The target was a DUF6883 domain-containing protein from Rubrobacter: MGTGEPHPRSLPNYEAALLPEGKVRYPLRHPTKHHPFATLGFSEERGNWRELRAEIVEALPVHPATFRESTEWGRVYYVDIVIDGPAGKAAPARTGWIYLYGEDFRRLTTLYVKTTQWRRWEREGRI

The starting nanobody, numbered sequentially along its chain, was: QVQLQESGGGLVQAGGSLRLSCAASGSTLSPYFMGWYRQAPGKEREQVAGIWDDGDTTYADSVKGRFTISRDNDTVYLQMNSLKPEDTAVYYCAAMQVDYDEPDGLSFYWGQGTQVTVSS

Computed backbone of the complex, before any changes:
Amino acid sequence: MGTGEPHPRSLPNYEAALLPEGKVRYPLRHPTKHHPFATLGFSEERGNWRELRAEIVEALPVHPATFRESTEWGRVYYVDIVIDGPAGKAAPARTGWIYLYGEDFRRLTTLYVKTTQWRRWEREGRI
Amino acid sequence: QVQLQESGGGLVQAGGSLRLSCAASGSTLSPYFMGWYRQAPGKEREQVAGIWDDGDTTYADSVKGRFTISRDNDTVYLQMNSLKPEDTAVYYCAAMQVDYDEPDGLSFYWGQGTQVTVSS
């Protein structure tokens, strides 16, 4: 994608994305799911969840969104991104998003590193 | 596995008030979103109000200024003031739970519904 231009299939209205502190910090506090984030350089100990949030926000226009379903409540999307961490490593991650019908906001529901894909990419020399 | 138990519905005259409540149980995790939807005969179910676990609220335009949603842990309340005959409907409690241990861990739950009837 060209510099400064969003992916043509990026998350609709990604500029209004909401990433609540608790949802961004949750995987960092999780007893096992924190490990890949720590490898990237994000942890509760370092207190750098705002840098992780910034990585996610910056990635939204770069990657296509996958529409998953319409519910009676609203729409669910995933955006698979690559997170560049302060430890000089990058990893594939999934972000999940929901918004209710009639609302302008896109609210983070899911955040995790795709560890199986990451291991495969490392074996293949892609990352 | 989340069970939703509604209460507070009934018959009320126009201009009156009702307070609905809904308690979520059956899970150790607090729902990410709780809300109220309603369905009048012959119409589609519509959102009335919702509240997120961080306290953010949403309201349908038709109820703004008259209804107030609030939440105390896993119990959600809907204060309904200045009721109109057009508010007559079955009101359903709704909850969304996120299981962060599952790739597609969104779960959606509905209550059985409680009738609100507003007479003129």

All structures and binding outcomes were computed predictions, not measurements.

The first trial combined Phe33→Trp + Met96→Ile. Both original residues lay against target Trp73, with Phe33 also touching target Leu100 and Met96 target Ile98. The predicted grip neither tightened nor loosened, so the starting design remained the running best. Both replacements met target Trp73 and Leu100, apparently offering equivalent hydrophobic cover.

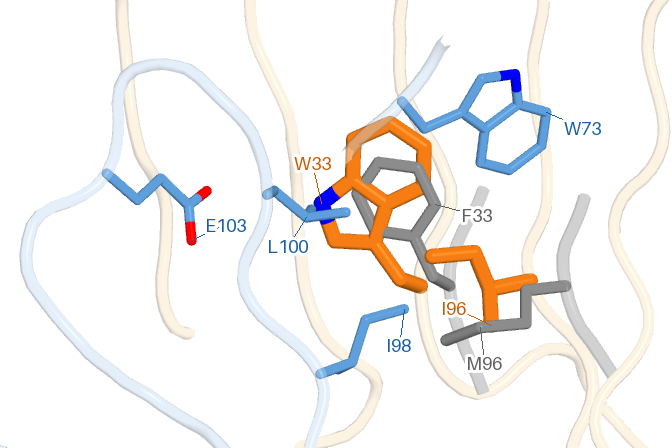
Phe33→Trp + Met96→Ile beside target Trp73, Ile98 and Leu100, with old side chains gray, new ones orange and target residues blue. In every panel, a dashed line is a polar contact in that particular model; only those that persist from model to model count as bonds in the text.

Asp54→Glu + Ala94→Leu altered a salt bridge to target Arg107 and a contact with target Trp73. Computationally, this binder bound far less favorably than the running best and was discarded. It could not be placed reliably; either longer side chain may have been hard to accommodate.

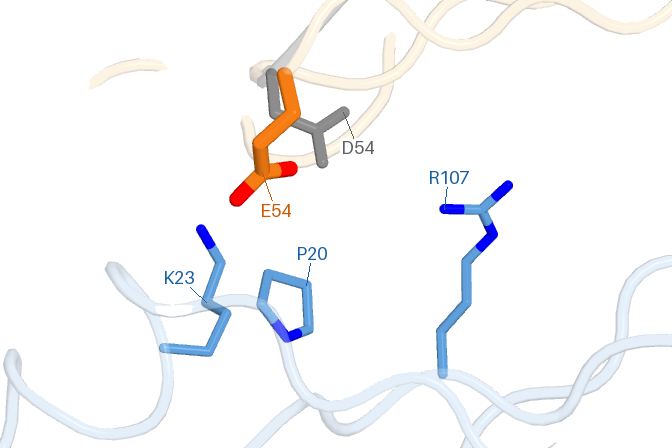
Asp54→Glu beside target Pro20, Lys23 and Arg107.

Next came Tyr32→Leu + Asp53→Tyr + Asp56→Asn + Asp101→Ser. Tyr32 had touched target Lys23, Arg107 and Thr109 and hydrogen-bonded to the Leu108 backbone; the aspartates had engaged target Lys23, Arg107 and His30, respectively. The modelled interaction suffered severely. No dependable pose emerged, possibly because acidic partners were withdrawn from a basic surface.

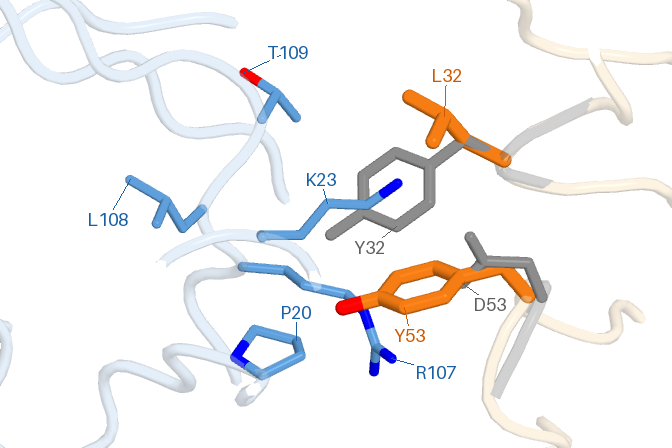
Tyr32→Leu + Asp53→Tyr, overlaid on the earlier pose, near target Lys23, Arg107 and Leu108.

Phe33→Arg + Asp56→Ser replaced the ring against target Trp73 and Leu100 and an acid paired with target Arg107. The predicted grip loosened sharply. The binder's placement was uncertain, and the effects of the two mutations could not be separated.

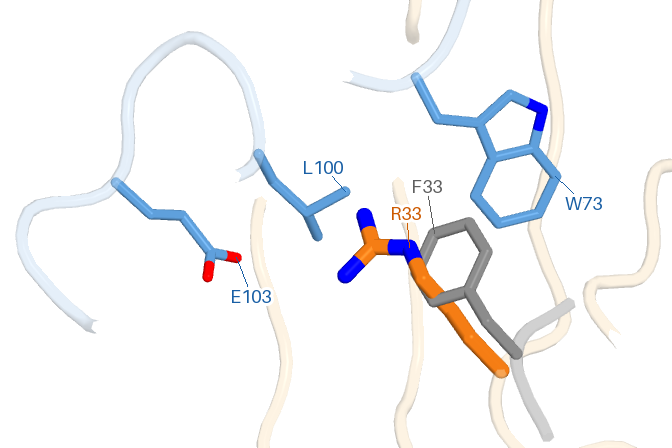
Phe33→Arg beside target Trp73, Leu100 and Glu103.

Tyr32→Met + Trp52→Asp + Asp53→Glu + Asp104→Trp changed neighbours of target Lys23 (Tyr32, Asp53), a ring against target Leu100 and Arg107 (Trp52), and a partner of target Arg68 and Tyr78 (Asp104). Computed binding was far less favorable than for the running best. No trustworthy arrangement was found, perhaps reflecting the loss of both aromatic packing and charge pairing.

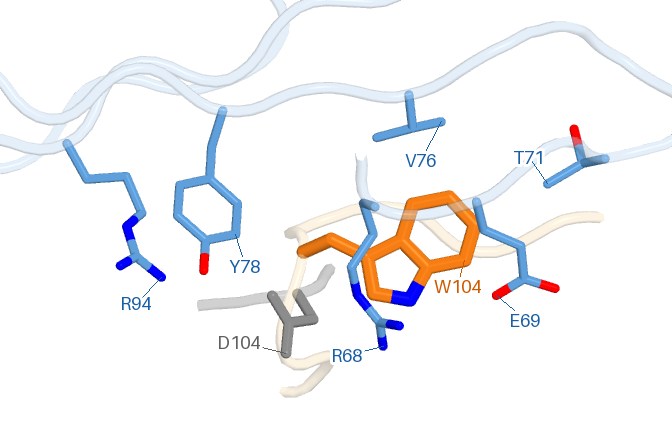
Asp104→Trp near target Arg68, Val76 and Tyr78.

In Pro103→Asp + Asp104→Pro, the proline against target Tyr112 traded places with the acid bonded to target Arg68 and Tyr78. The predicted interaction was essentially unaffected, and the swap was not kept. Binder Pro104 only grazed target Tyr78, but binder Asp103 hydrogen-bonded to target Tyr78 and Tyr112 and paired with Arg94, so one salt bridge plausibly stood in for another.

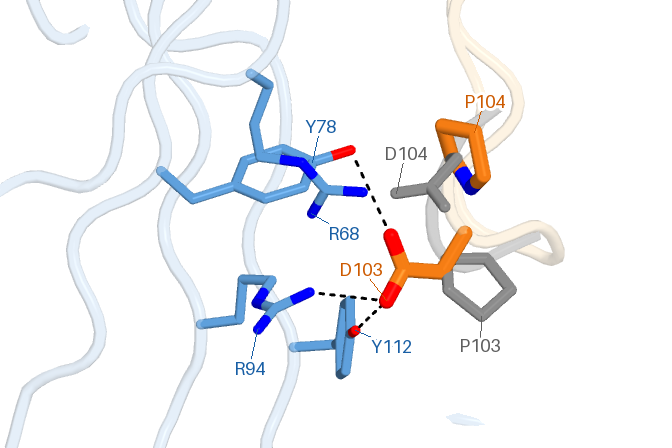
Pro103→Asp + Asp104→Pro among target Arg68, Tyr78, Arg94 and Tyr112.

Met96→Ile + Tyr100→Asn followed. Met96 had touched target Trp73 and Ile98; Tyr100 had rested against target Lys23 and Tyr26, hydrogen-bonding to Lys23 and, through its backbone, Lys33. The predicted grip tightened, making this the running best. Ile96 retained target Trp73, and Asn100 kept the bond to target Lys23 and the contact with Tyr26. Other contacts disappeared, including binder Asp53's salt bridge, so the contacts did not explain the gain.

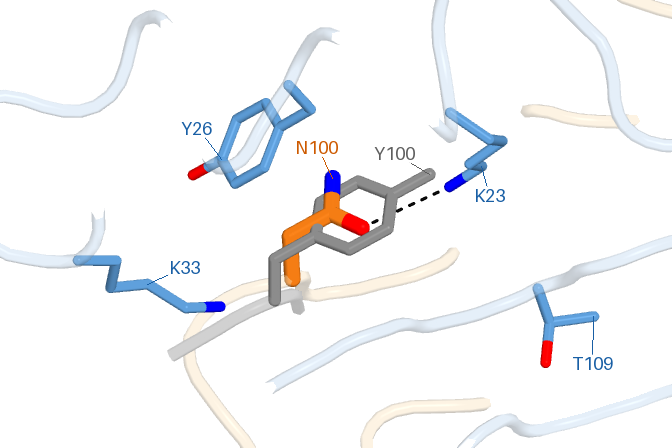
Tyr100→Asn beside target Lys23, Tyr26 and Lys33.

Tyr32→Gln + Asp101→Pro replaced the ring against target Lys23, Arg107 and Thr109 and an acid then hydrogen-bonded to target Tyr26 and His30. Computationally, the variant bound less favorably than the running best. Gln32 bonded to the backbone of target Thr109 instead of Leu108 and left Arg107, while Pro101 touched target Lys33. Lost hydrogen bonds, including binder Asn100's to target Lys23, probably contributed.

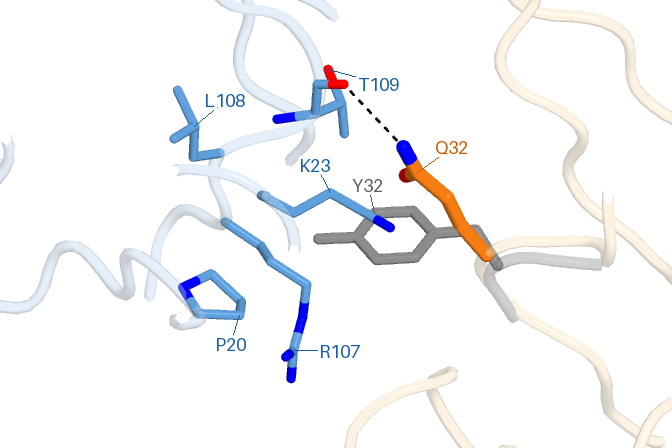
Tyr32→Gln near target Lys23, Arg107, Leu108 and Thr109.

Asn100→Glu + Glu102→Leu changed a neighbour of target Lys23 and Tyr26 and a residue without lasting target contact. The modelled interaction was about the same, and the running best stood. Glu100 gained a salt bridge to target Lys23 and a backbone bond to Lys33; Leu102 merely brushed target Thr110. The cost of desolvating the charges may have offset their attraction.

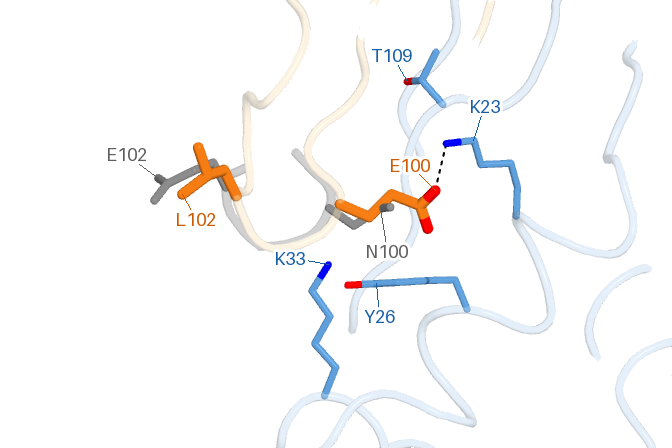
Asn100→Glu + Glu102→Leu near target Lys23, Tyr26 and Lys33.

Phe33→Arg + Asn100→Glu revisited the ring on target Trp73 and Leu100 and the amide bonded to target Lys23. The predicted grip tightened, and both mutations were carried forward. Arg33 left target Trp73, kept Leu100 and formed a salt bridge with Glu103, while Glu100 again paired with target Lys23. The Glu103 bridge was the likelier contributor, given the previous trial. Arginine was evidently tolerable here, casting suspicion on Asp56→Ser in the fourth trial.

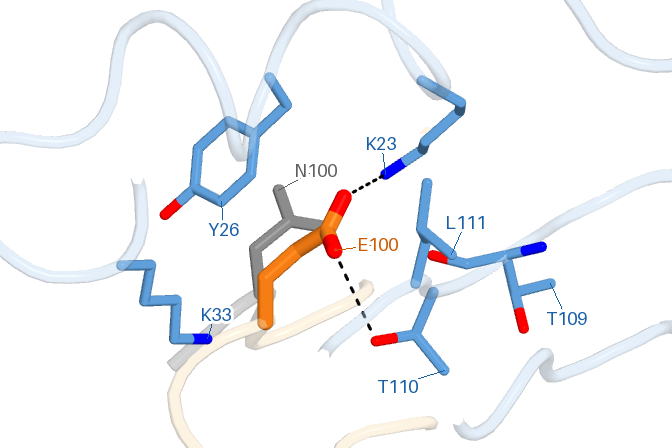
Asn100→Glu beside target Lys23, Tyr26 and Lys33.

Thr58→Ser + Ile96→Met changed a hydrogen-bond partner of target Glu103 and a side chain then touching target Trp73 and Leu100. Computed binding compared unfavorably with the running best. Ser58 preserved its contacts, whereas Met96 exchanged target Leu100 for Ile98. Both mutations removed a β-branch, which may have helped hold the local packing in shape.

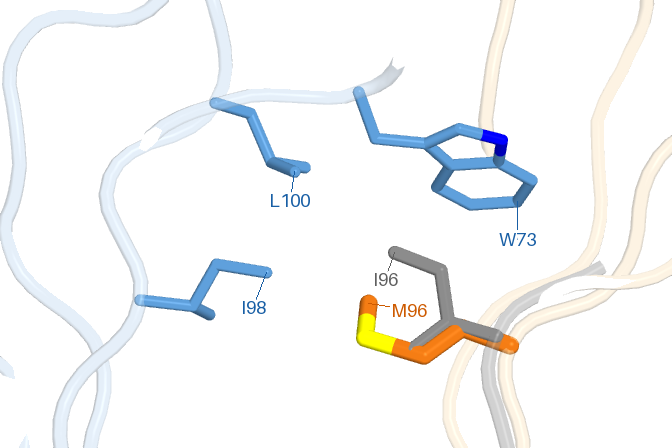
Ile96→Met beside target Trp73, Ile98 and Leu100.

Asp101→Tyr + Leu106→Met replaced an acid then paired with target Lys33 and a leucine against target Val76 and Thr109. The predicted interaction suffered. Tyr101 scarcely reached target His30, Met106 kept only target Thr109, and binder Val98 lost its contact with that threonine, suggesting a less well seated CDR3 loop.

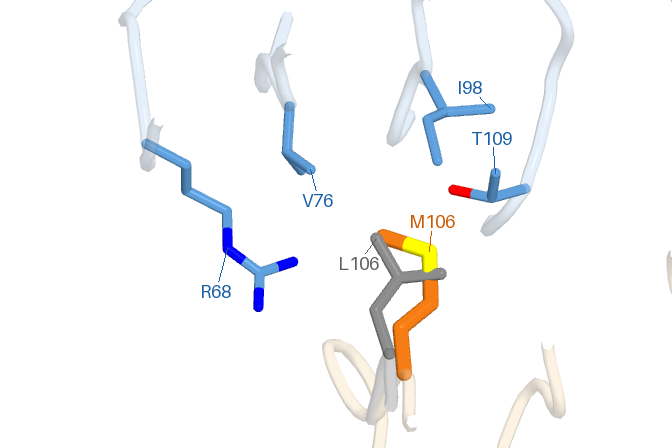
Leu106→Met near target Val76, Ile98 and Thr109.

The next trial combined Ala94→Ser + Glu100→Trp + Glu102→Leu + Phe108→Met. Ala94 and Phe108 had touched target Trp73, the latter also Ile98; Glu100 had engaged target Lys23, Tyr26 and Lys33; Glu102 had no stable partner. The predicted grip tightened, and the variant became the running best. Trp100 spread across target Lys23, Tyr26, Leu108, Thr109 and Thr110, and binder Asp53 regained its salt bridge. Ser94 and Met108 touched target Trp73, while Leu102 stayed unengaged. The broad indole was a plausible cause, although it was not tested alone.

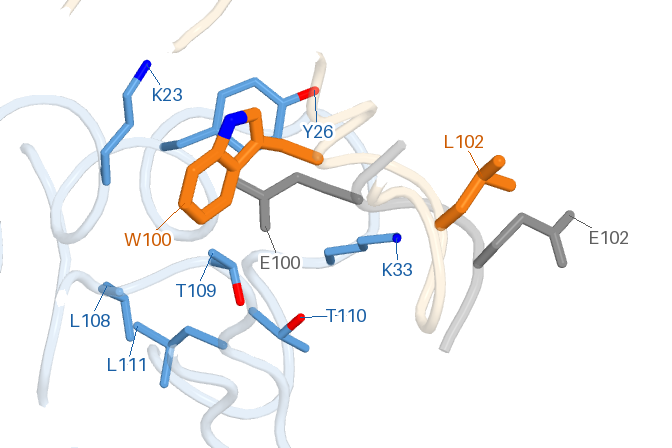
Glu100→Trp + Glu102→Leu near target Lys23, Tyr26, Leu108, Thr109 and Thr110.

Trp100→Glu + Tyr109→Arg exchanged that indole and a tyrosine skimming target Trp73. Computationally, this binder bound far less favorably than the running best. Glu100 only grazed target Tyr26, Arg109 found no consistent partner, and binder Asp53, Asp101 and Trp110 lost contacts. This fitted an anchoring role for Trp100, but glutamate had been tolerated there earlier, so the arginine may have shared responsibility.

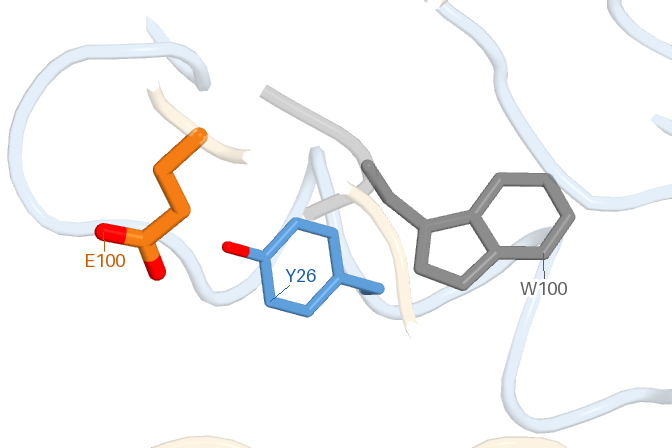
Trp100→Glu near target Tyr26, with the old binder overlaid on the new pose.

Asp53→Trp + Asp56→Ser replaced acids paired with target Lys23 and Arg107. The modelled interaction suffered greatly. No credible pose remained, again suggesting that this basic patch needed acidic partners.

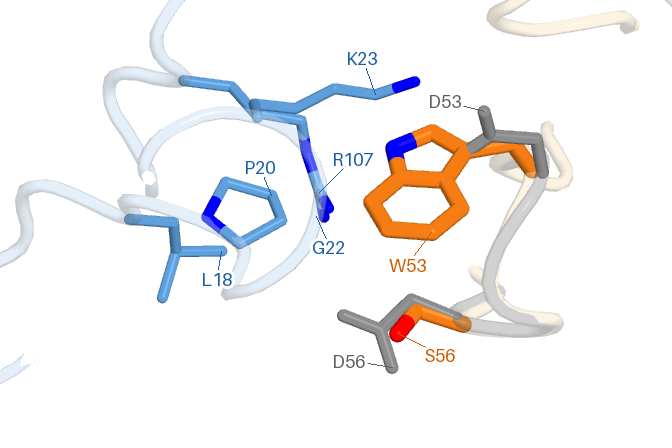
Asp53→Trp + Asp56→Ser, overlaid on the earlier pose, near target Lys23 and Arg107.

Pro103→Asp + Met108→Phe changed residues resting on target Tyr112 and Trp73, respectively. The predicted grip neither tightened nor loosened, and neither mutation was retained. Both contacts persisted, and Phe108 added target Thr71 and Ile98. Binder Leu106 lost that isoleucine, however, so packing may simply have been redistributed.

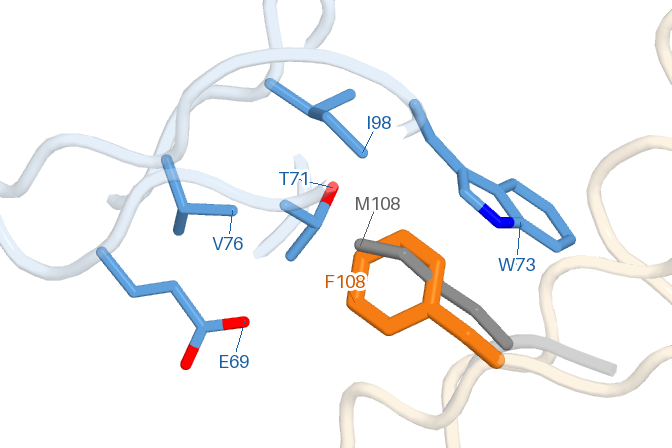
Met108→Phe beside target Thr71, Trp73 and Ile98.

Tyr32→Arg + Asp54→Tyr + Ile96→Leu + Asp104→Asn altered partners of target Arg107 (Tyr32, Asp54), of target Trp73 and Leu100 (Ile96), and of target Arg68 and Tyr78 (Asp104). Computed binding was far less favorable than for the running best. The complex could not be modelled with confidence; adding positive charge and removing acids opposite basic residues probably hurt.

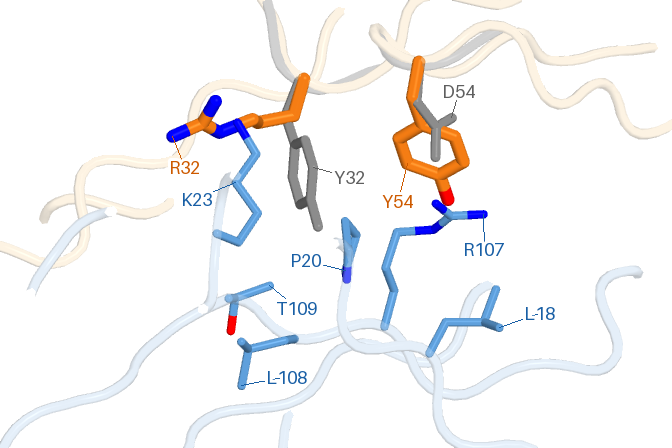
Tyr32→Arg + Asp54→Tyr, overlaid on the earlier pose, near target Lys23, Arg107 and Leu108.

Thr58→Arg + Tyr109→Leu replaced the threonine bonded to target Glu103 and the tyrosine at the fringe of target Trp73. The predicted interaction suffered severely. With no reliable pose the cause remained unclear, although arginine may have been too bulky despite its complementary charge.

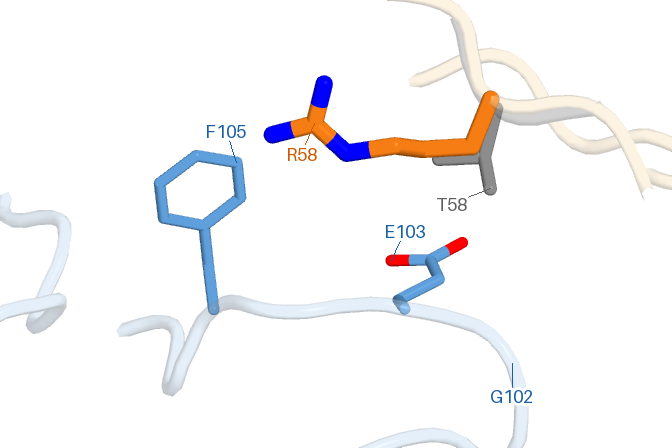
Thr58→Arg, overlaid on the earlier pose, near target Gly102, Glu103 and Phe105.

The overall best design carried Phe33→Arg + Ala94→Ser + Met96→Ile + Tyr100→Trp + Glu102→Leu + Phe108→Met. It had a confidently modelled interface and was predicted to bind far better than the starting nanobody. Its sequence was: QVQLQESGGGLVQAGGSLRLSCAASGSTLSPYRMGWYRQAPGKEREQVAGIWDDGDTTYADSVKGRFTISRDNDTVYLQMNSLKPEDTAVYYCSAIQVDWDLPDGLSMYWGQGTQVTVSS

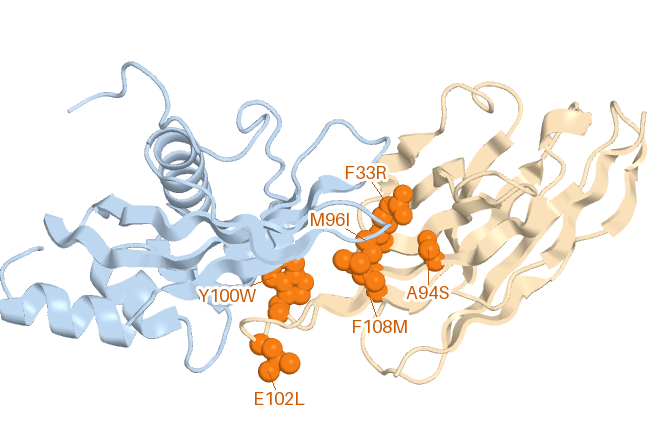
The final complex, with the target pale blue, the binder pale orange and side chains differing from the start as orange spheres.

Taken together, the predictions favored hydrophobic packing bordered by matched charges. Target Lys23 and Arg107 were best served by aspartates at binder positions 53, 54 and 56, alongside the binder's aromatic Tyr32 and Trp52. Target Trp73 and Leu100 suited isoleucine at binder position 96, with methionine or phenylalanine at 108 also covering the tryptophan. Binder Arg33 and Thr58 complemented target Glu103, and an acid at binder position 103 or 104 reached the target arginines near Tyr78. Binder position 100 accepted several side chains, with tryptophan packing most broadly in the best design.

The predictions argued most consistently against replacing the CDR2 aspartates, since every variant that did so lacked a reliable pose, even when glutamate preserved the charge. Variants altering binder Tyr32, Thr58, Asp101, Leu106 or Tyr109 also had weaker predicted binding. Because mutations always came in combination, each of these preferences remained an inference.